# Tuning a minibinder against a cyanobacterial YlxR protein

The target was a YlxR domain-containing protein from Cyanophyceae, possibly just one domain of it: MKTNYRRCLSCRRIAPKSEFLRIIRVHPSKTIQLDQGMGRSAYVCPCASCLKTAQHKNRLGRALKVKIPDDIYDQLWERVKNVS

The starting design was a 93-residue minibinder: NRRLRNLIRLFTISINALERRITRLEKKLAAGEGSPTAVKRAIAKTKAIVNFLKKIRKPMQDALKKGEADKYSKAEIDDLKEMLGDEVLDAMD

The two are predicted to dock like this:
């Protein structure tokens, strides 16, 4: 995979990193935040169907091996609403 | 001990590769090639990642030397290996 490409956690689409929402589990605190940080990263398309799948199936929590706080999902949904 | 030793080796290989990238970027900056702002940002980002990886590697090295490798479970080793991949990919971007 090219170094600037990532894969959506939900639909598996491969695209430039800038096209995705980025969620980071910061190491070693395991605090979850968006956009920046050092640790483990997951990427999701900024669309309702992909975010819904990531949330409802707990794909994000399973990928990052941590419970995702509800306020993170609130922030992600705000991003998806504002993209439309 | 083999899992932890292999992980330390992967961290070392990755750190060395990123340090070589820093050297190439510093030469690019000195030669006036590309955007100075973009090149300086790439250097700072790559240096931050190297320091982060070194901070993680040090306790692993110490544990191996003390015969305490069993402090690192297979799950933790796998998690750190995946994180290393994420950070290297981010630095090369």
């Amino acid at each position: 995979m090219k170094t600037n490409y990532r894969r959506c956690l939900s639909c598996r689409r491969i695209a430039p990193k800038s096209e995705f929402l980025r969620i980071i589990r910061v190491h070693p605190s395991k605090t979850i935040q968006l956009d920046q940080g050092m640790g483990r990263s997951a990427y999701v398309c900024p669309c309702a169907s992909c975010l819904k799948t990531a949330q409802h199936k707990n794909r994000l929590g399973r990928a990052l091996k941590v419970k995702i706080p509800d306020d993170i999902y609130d922030q992600l949904w705000e991003r998806v609403k504002n993209v439309s | 001990n083999r899992r932890l030793r292999n992980l330390i080796r992967l961290f070392t290989i990755s750190i060395n590769a990123l340090e070589r990238r820093i050297t190439r970027l510093e030469k690019k900056l000195a030669a006036g090639e590309g955007s100075p702002t973009a090149v300086k940002r790439a250097i700072a980002k790559t240096k931050a990642i190297v320091n982060f990886l070194k901070k993680i590697r040090k306790p692993m090295q110490d544990a191996l030397k003390k015969g305490e490798a069993d402090k690192y479970s297979k799950a933790e080793i796998d998690d750190l290996k995946e994180m290393l991949g994420d950070e290297v990919l981010d630095a090369m971007d």

The target site was rich in positive charge. Its strands supplied R6, R22, R25, K30, G39, R40, S41 and Y43, a helix supplied K17, and loops added T3, N4, H27, M38 and K65. The binder met it mostly with its acidic third helix and tail, while its second helix lay against the target's H27 and M38.

All structures and binding effects here are a model's best guesses, not measurements. Each design was built on the running best, which began as the starting sequence.

## Design 1

Against the target, the F52->T/D86->Y/E87->L form was predicted to perform far worse than the running best. The binder's F52 had rested on the target's H27 and M38. Its D86 had formed a salt bridge with the target's R40 and a hydrogen bond to the S41 backbone, while its E87 had touched M38 and bonded to the G39 backbone. No reliable pose emerged, so the blame could not be divided.

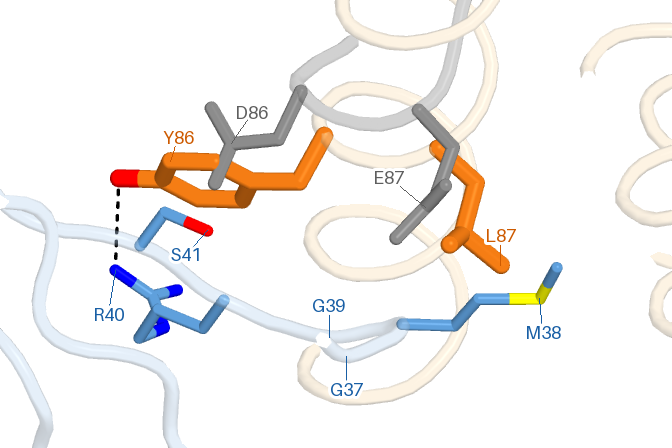
D86->Y and E87->L near the target's M38, G39, R40 and S41, with old side chains gray, new ones orange and target residues blue. Here and below, any dashes link polar atoms that lie close in one sampled model; some don't hold up in repeat predictions, and the text doesn't count them.

## Design 2

The I56->V/L80->M/D93->Y changes severely compromised predicted affinity. The binder's V56 still packed against the target's H27, and M80 grazed it as leucine had. The visible difference was in the tail: Y93 lay on the target's T3 and N4, but lacked aspartate's hydrogen bond to the N4 backbone and its salt bridge with K17. Losing that charge was a plausible cause.

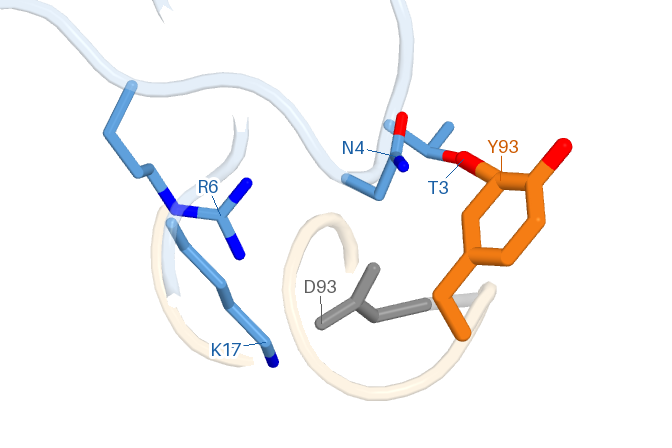
D93->Y beside the target's T3, N4, R6 and K17.

## Design 3

Relative to the running best, F52->M/L89->Y/D90->N seemed to strongly disfavor the modelled complex. Methionine replaced the binder's ring on the target's H27 and M38, a bulkier tyrosine replaced the leucine on T3 and R6, and asparagine neutralized the acid paired with K17. The model could not place this binder with confidence, leaving the individual effects unknown.

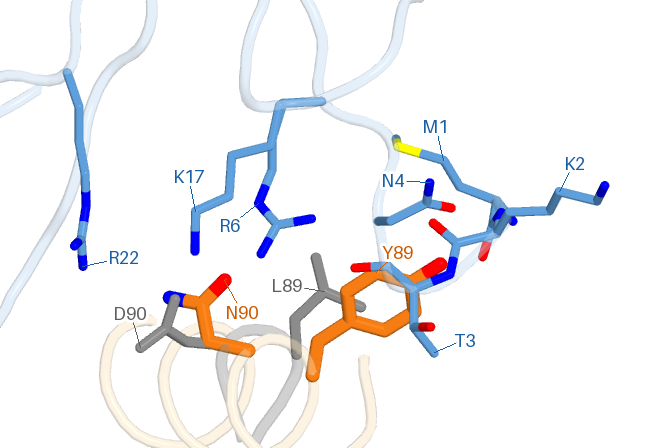
L89->Y and D90->N, overlaid on the earlier pose, near the target's T3, R6 and K17.

## Design 4

What D79->K/D93->L did, basically, was sharply reduce predicted binding. The binder's D79 had bridged to the target's R25 and R40, where a lysine would be expected to meet repulsion. Leucine at 93 could neither pair with the target's K17 nor offer a side-chain hydrogen bond to N4. Both explanations remained inferences, since the pose was uncertain.

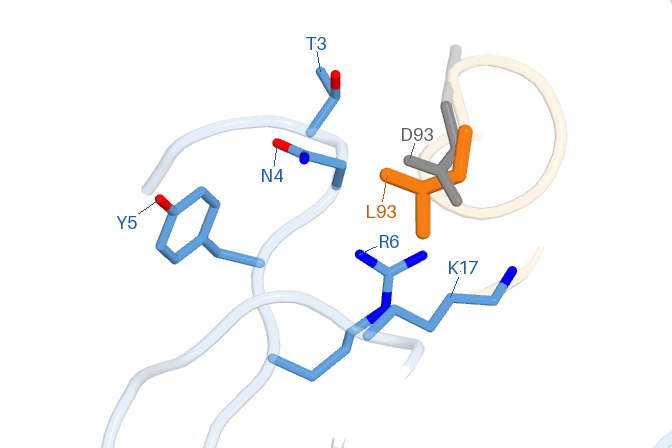
D93->L, overlaid on the earlier pose, near the target's N4, R6 and K17.

## Design 5

It would seem that I56->Q/D90->Q/D93->L left computed affinity far lower. The binder's D90 and D93 had both formed salt bridges with the target's K17, so replacing them together removed both acidic partners, which may have loosened the tail. A polar glutamine also replaced the isoleucine on the target's H27. There was no trustworthy pose to show which mattered.

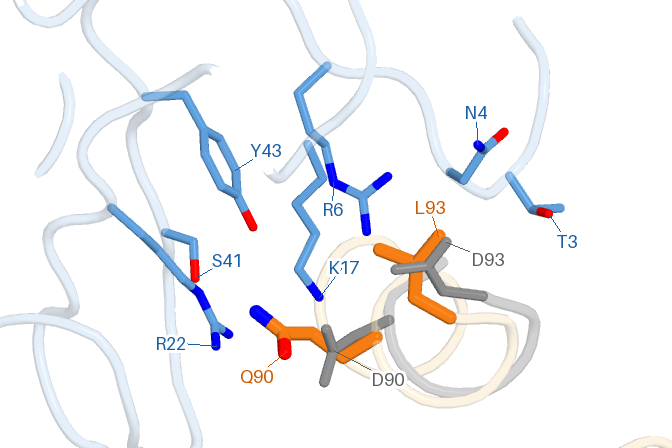
D93->L and D90->Q, overlaid on the earlier pose, near the target's N4, R6 and K17.

## Design 6

After E82->P/L89->M, predicted affinity was about the same. The binder's P82 still packed on the target's R40 but lost the salt bridge, and M89 kept contact with R6 while letting go of T3. Proline usually strains a helix, so this tolerance was notable. Perhaps the binder's D79 and D86 gave that arginine enough charge to pair with. The running best stayed as it was.

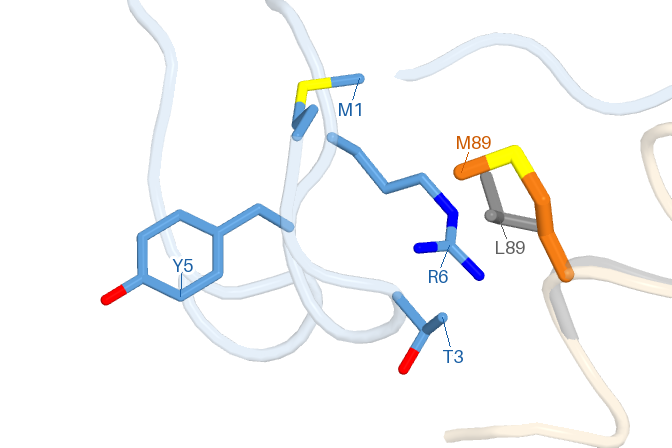
L89->M beside the target's T3 and R6.

## Design 7

The M83->H/E87->F form was predicted to perform far worse against the target than the running best. The binder's flexible M83 had fitted against the target's H27, G39 and R40, where a rigid, more polar histidine might sit poorly. Phenylalanine at 87 had no way to keep glutamate's hydrogen bond to the target's G39 backbone. No dependable pose was found.

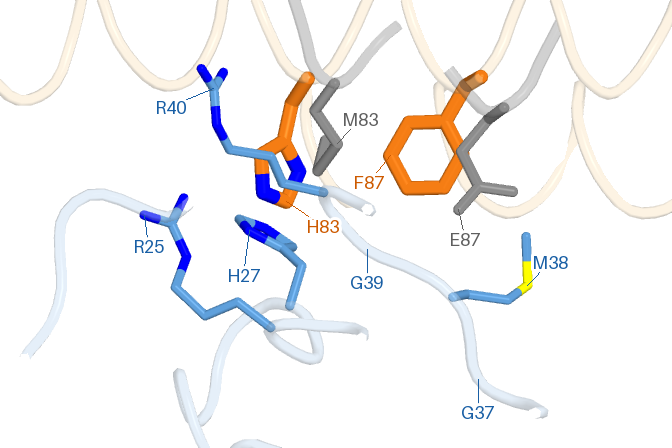
M83->H and E87->F near the target's H27, M38, G39 and R40.

## Design 8

The A48->K/F52->W/D86->N changes badly compromised expected affinity. The binder's A48 had only brushed the target's M38, and lysine brought extra positive charge toward a basic surface. Tryptophan enlarged the ring that had sat on the target's H27 and M38, while asparagine removed the charge that had paired with R40. With the pose unresolved, any of these could have contributed.

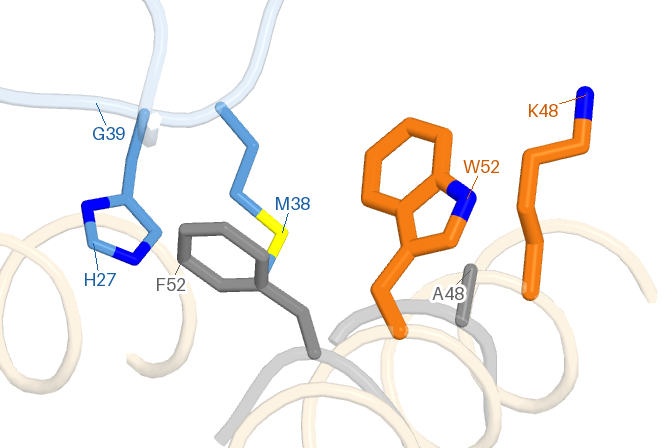
F52->W and A48->K near the target's H27, M38 and G39.

## Design 9

Compared with the running best, A48->V/F52->Y/M83->F appeared to make the complex much less favorable in the model. All three added bulk to binder positions facing the target's H27 or M38, and tyrosine also introduced a hydroxyl. Crowding was a reasonable guess, although the model gave no firm pose in which to check it.

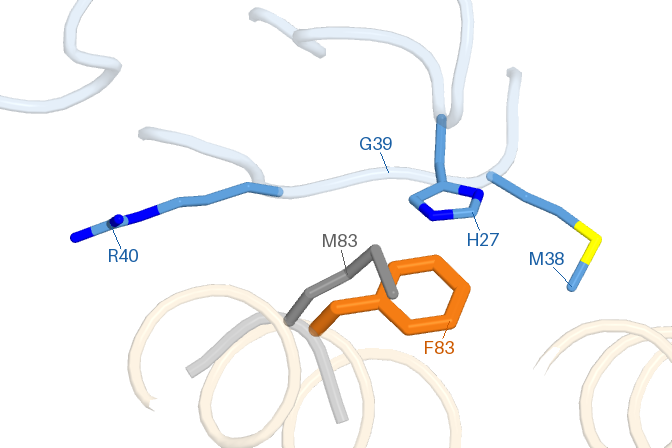
M83->F near the target's H27, M38, G39 and R40.

## Design 10

What D86->N/E87->K did was cut predicted binding steeply. These neighboring binder acids had gripped the target strand running from G39 to S41. Asparagine could not form the salt bridge with the target's R40, and lysine could not accept a hydrogen bond from the G39 backbone. The swing toward positive charge probably hurt too, though the binder's placement was uncertain.

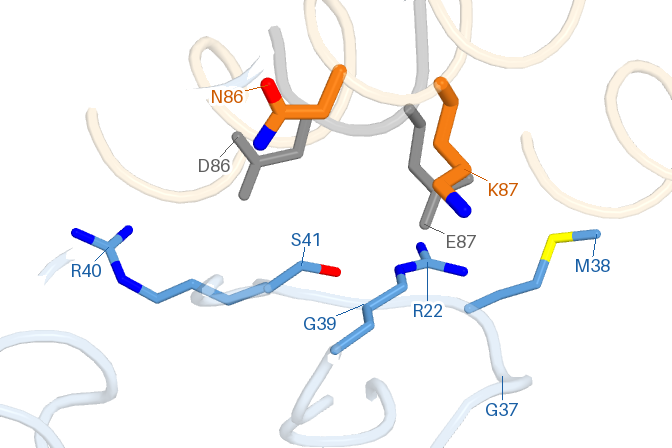
E87->K and D86->N near the target's M38, G39, R40 and S41.

## Design 11

It would seem that A48->M/D86->L/L89->G left modelled affinity much lower. Leucine matched neither the charge nor the hydrogen bonding that the binder's D86 had offered the target's R40 and S41. Glycine removed the side chain on the target's T3 and R6 and may have weakened the binder's helix, while methionine added bulk near the target's M38. No convincing pose emerged.

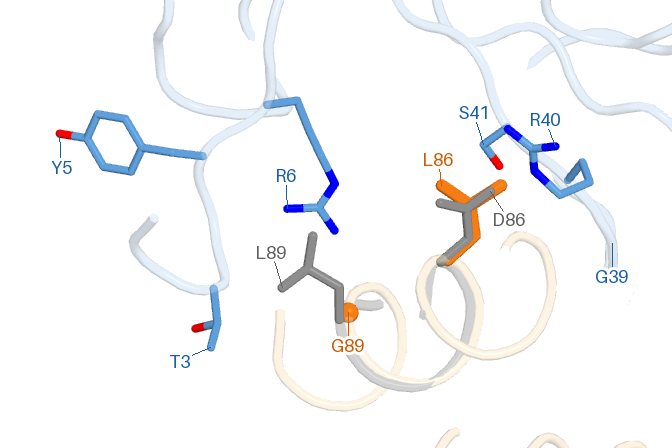
D86->L and L89->G, overlaid on the earlier pose, near the target's T3, R6, R40 and S41.

## Design 12

After K45->N/I56->L/D93->Q, predicted affinity was far lower. Removing the binder's K45 should have eased repulsion from the target's K17, and leucine kept a greasy side chain at the position facing H27. That made the neutralized D93, another partner of the target's K17, the likeliest suspect. Without a reliable pose, it stayed a suspicion.

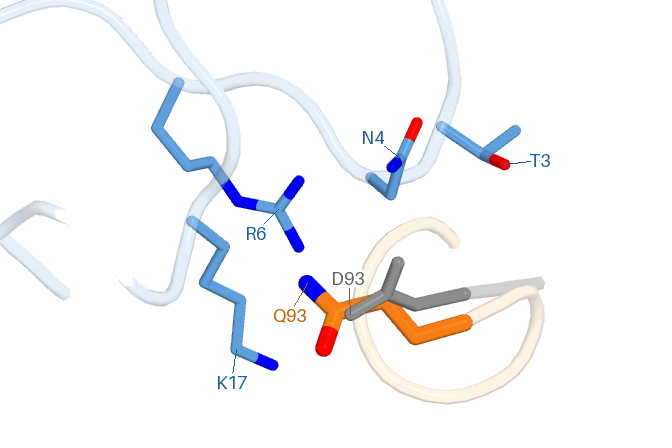
D93->Q, overlaid on the earlier pose, near the target's N4, R6 and K17.

## Design 13

Against the target, the D78->Q/E87->Q/D90->N form was predicted to perform better than the running best. The binder's Q87 kept the hydrogen bond to the target's G39 backbone, which an amide can also make, but stopped packing on M38. Its N90 traded the salt bridge with the target's K17 for a hydrogen bond to R6. Position 78 made no lasting contact in either form.

Elsewhere, the binder's D79 gained a salt bridge with the target's K65, its K45 moved away from K17, and its D93 lost the bond to the N4 backbone. No single change could take the credit, but D90->N, also present in design 3, was evidently tolerable in this company. This became the running best.

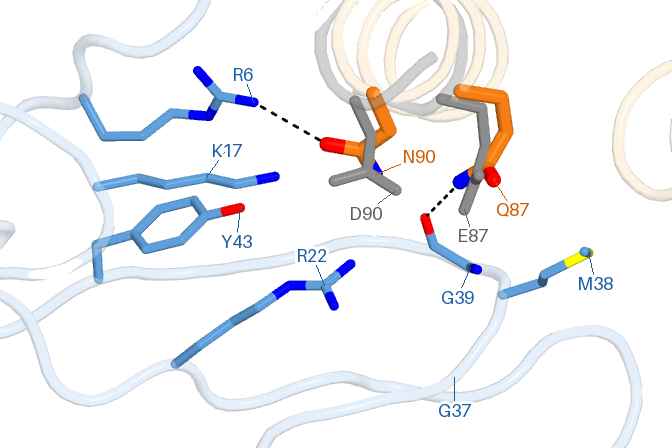
D90->N and E87->Q near the target's R6, K17, M38 and G39.

## Design 14

The V39->I/I56->T changes boosted predicted affinity. The binder's position 39 had no stable contact with the target before or after, and the smaller T56 only skimmed the target's H27, where isoleucine had packed. The binder's K45 even returned to the vicinity of the target's K17. The contacts did not explain the gain. Both changes were carried into the new running best.

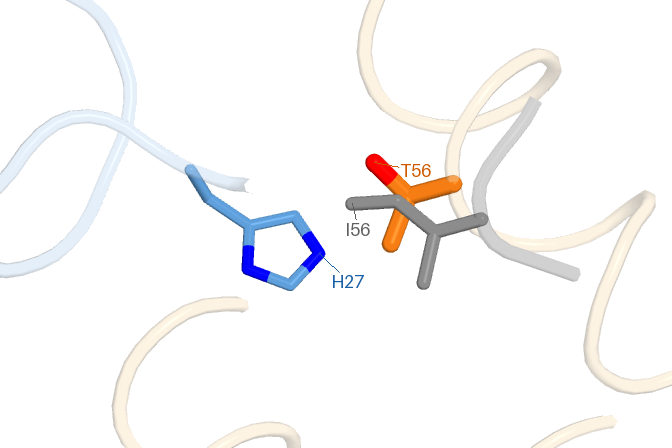
I56->T beside the target's H27.

## Design 15

Relative to the running best, F52->Q/D86->N/D93->S seemed to strongly disfavor predicted complex formation. The binder gave up its aromatic ring on the target's H27 and M38, along with the acids that had paired with R40 and K17. Polar but neutral replacements apparently could not stand in for all of these at once, and the pose was left unresolved.

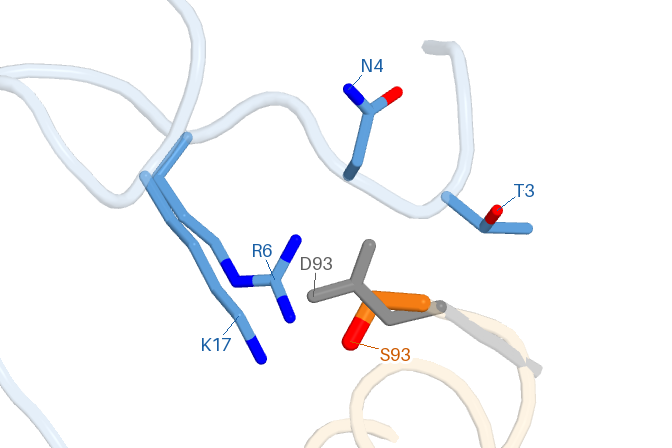
D93->S, overlaid on the earlier pose, near the target's T3, N4 and K17.

## Design 16

What D79->E/D93->N did, basically, was greatly reduce computed binding. In the running best, the binder's D79 had paired only with the target's R25, and the longer glutamate reached R40 and K65 as well. However, the binder's M83 lost its packing on R40. Its N93 merely grazed the target's T3, N4 and K17, where aspartate had packed and held a salt bridge to K17. Since asparagine is nearly the same shape, this again suggested that the tail's charge mattered.

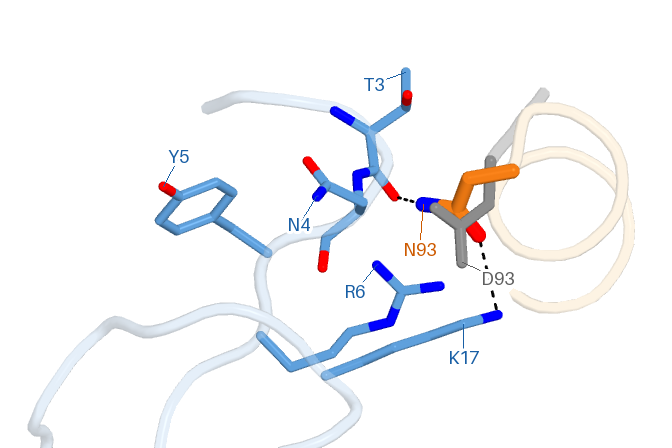
D93->N beside the target's T3, N4 and K17.

## Design 17

It would seem that E82->Q/L89->V left predicted affinity far lower. The binder's Q82 made a hydrogen bond to the target's R40 in place of packing and a salt bridge, and V89 touched T3 but no longer R6. Nearby, the binder's M83 came off the target's R40, and its D86 lost its links to both R40 and S41. Design 6 had tolerated a neutral residue at 82, so this wider disruption looked the better explanation.

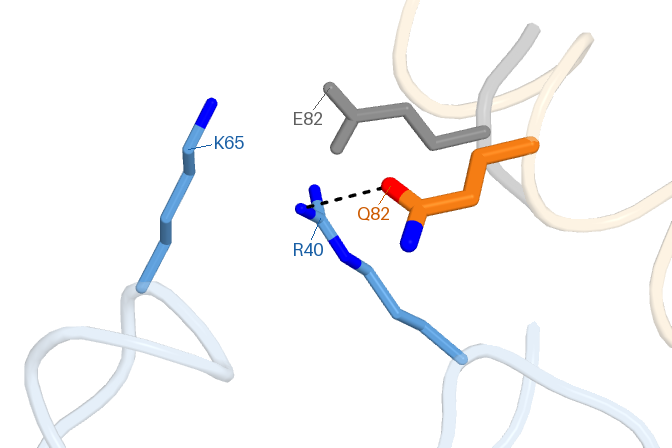
E82->Q beside the target's R40 and K65.

## Design 18

After A17->M/T46->V/L89->D, predicted affinity was higher. The binder's positions 17 and 46 made no persistent target contact, old or new. Its D89 only brushed the target's R6, giving up leucine's packing on T3 and R6.

The surrounding contacts shifted, though. The binder's N90 gained a hydrogen bond to the target's K17, its D93 recovered the bond to the N4 backbone, and its K45 moved away from K17, while its M92 lost a backbone bond to T3. Extra negative charge may have suited this basic patch, but the three changes were never separated. This became the running best.

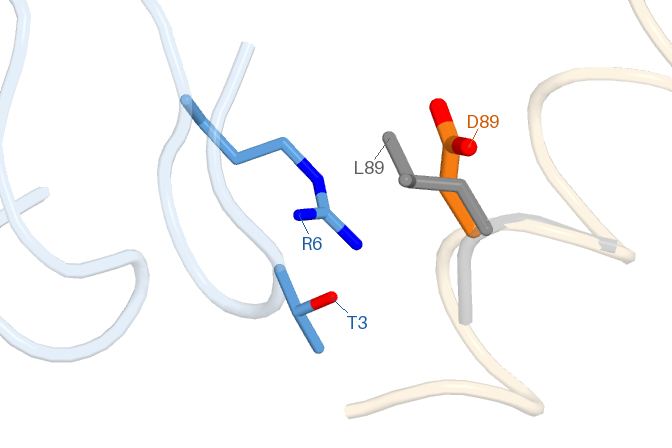
L89->D beside the target's T3 and R6.

## What this target wants from a binder

Design 18 was the overall best, with a confidently modelled interface and far better predicted binding than the start. It combined the changes from designs 13, 14 and 18.

Its sequence was: NRRLRNLIRLFTISINMLERRITRLEKKLAAGEGSPTAIKRAIAKVKAIVNFLKKTRKPMQDALKKGEADKYSKAEIQDLKEMLGDQVDNAMD

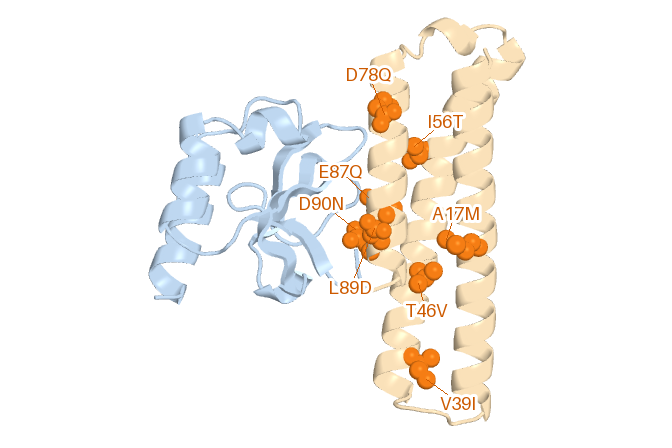
The whole final complex, with the target pale blue, the binder pale orange and side chains that differ from the start as orange spheres.

The predictions favored acids aimed at the target's arginines and lysines. In the final binder, D79 paired with the target's R25 and K65, E82 and D86 with R40, and D93 with R6 and K17. D86 and D93 also bonded to the target's backbone, at S41 and N4 respectively. Every design that replaced either was predicted to be far worse, though always alongside other changes.

The favored nonpolar contacts came from the binder's F52 on the target's H27 and M38, its M83 on H27, G39 and R40, and its I49 on M38. No design replacing F52 or M83 held up.

Other binder positions allowed more freedom. Neutral amides served at 87, for the target's G39 backbone, and at 90, for R6 and K17. Threonine was accepted at 56, methionine or aspartate at 89, and even proline at 82.

On these predictions, the things to avoid are new lysines facing the basic surface, larger rings crowding the target's H27 and M38, and loss of the binder's aspartates at 86 and 93.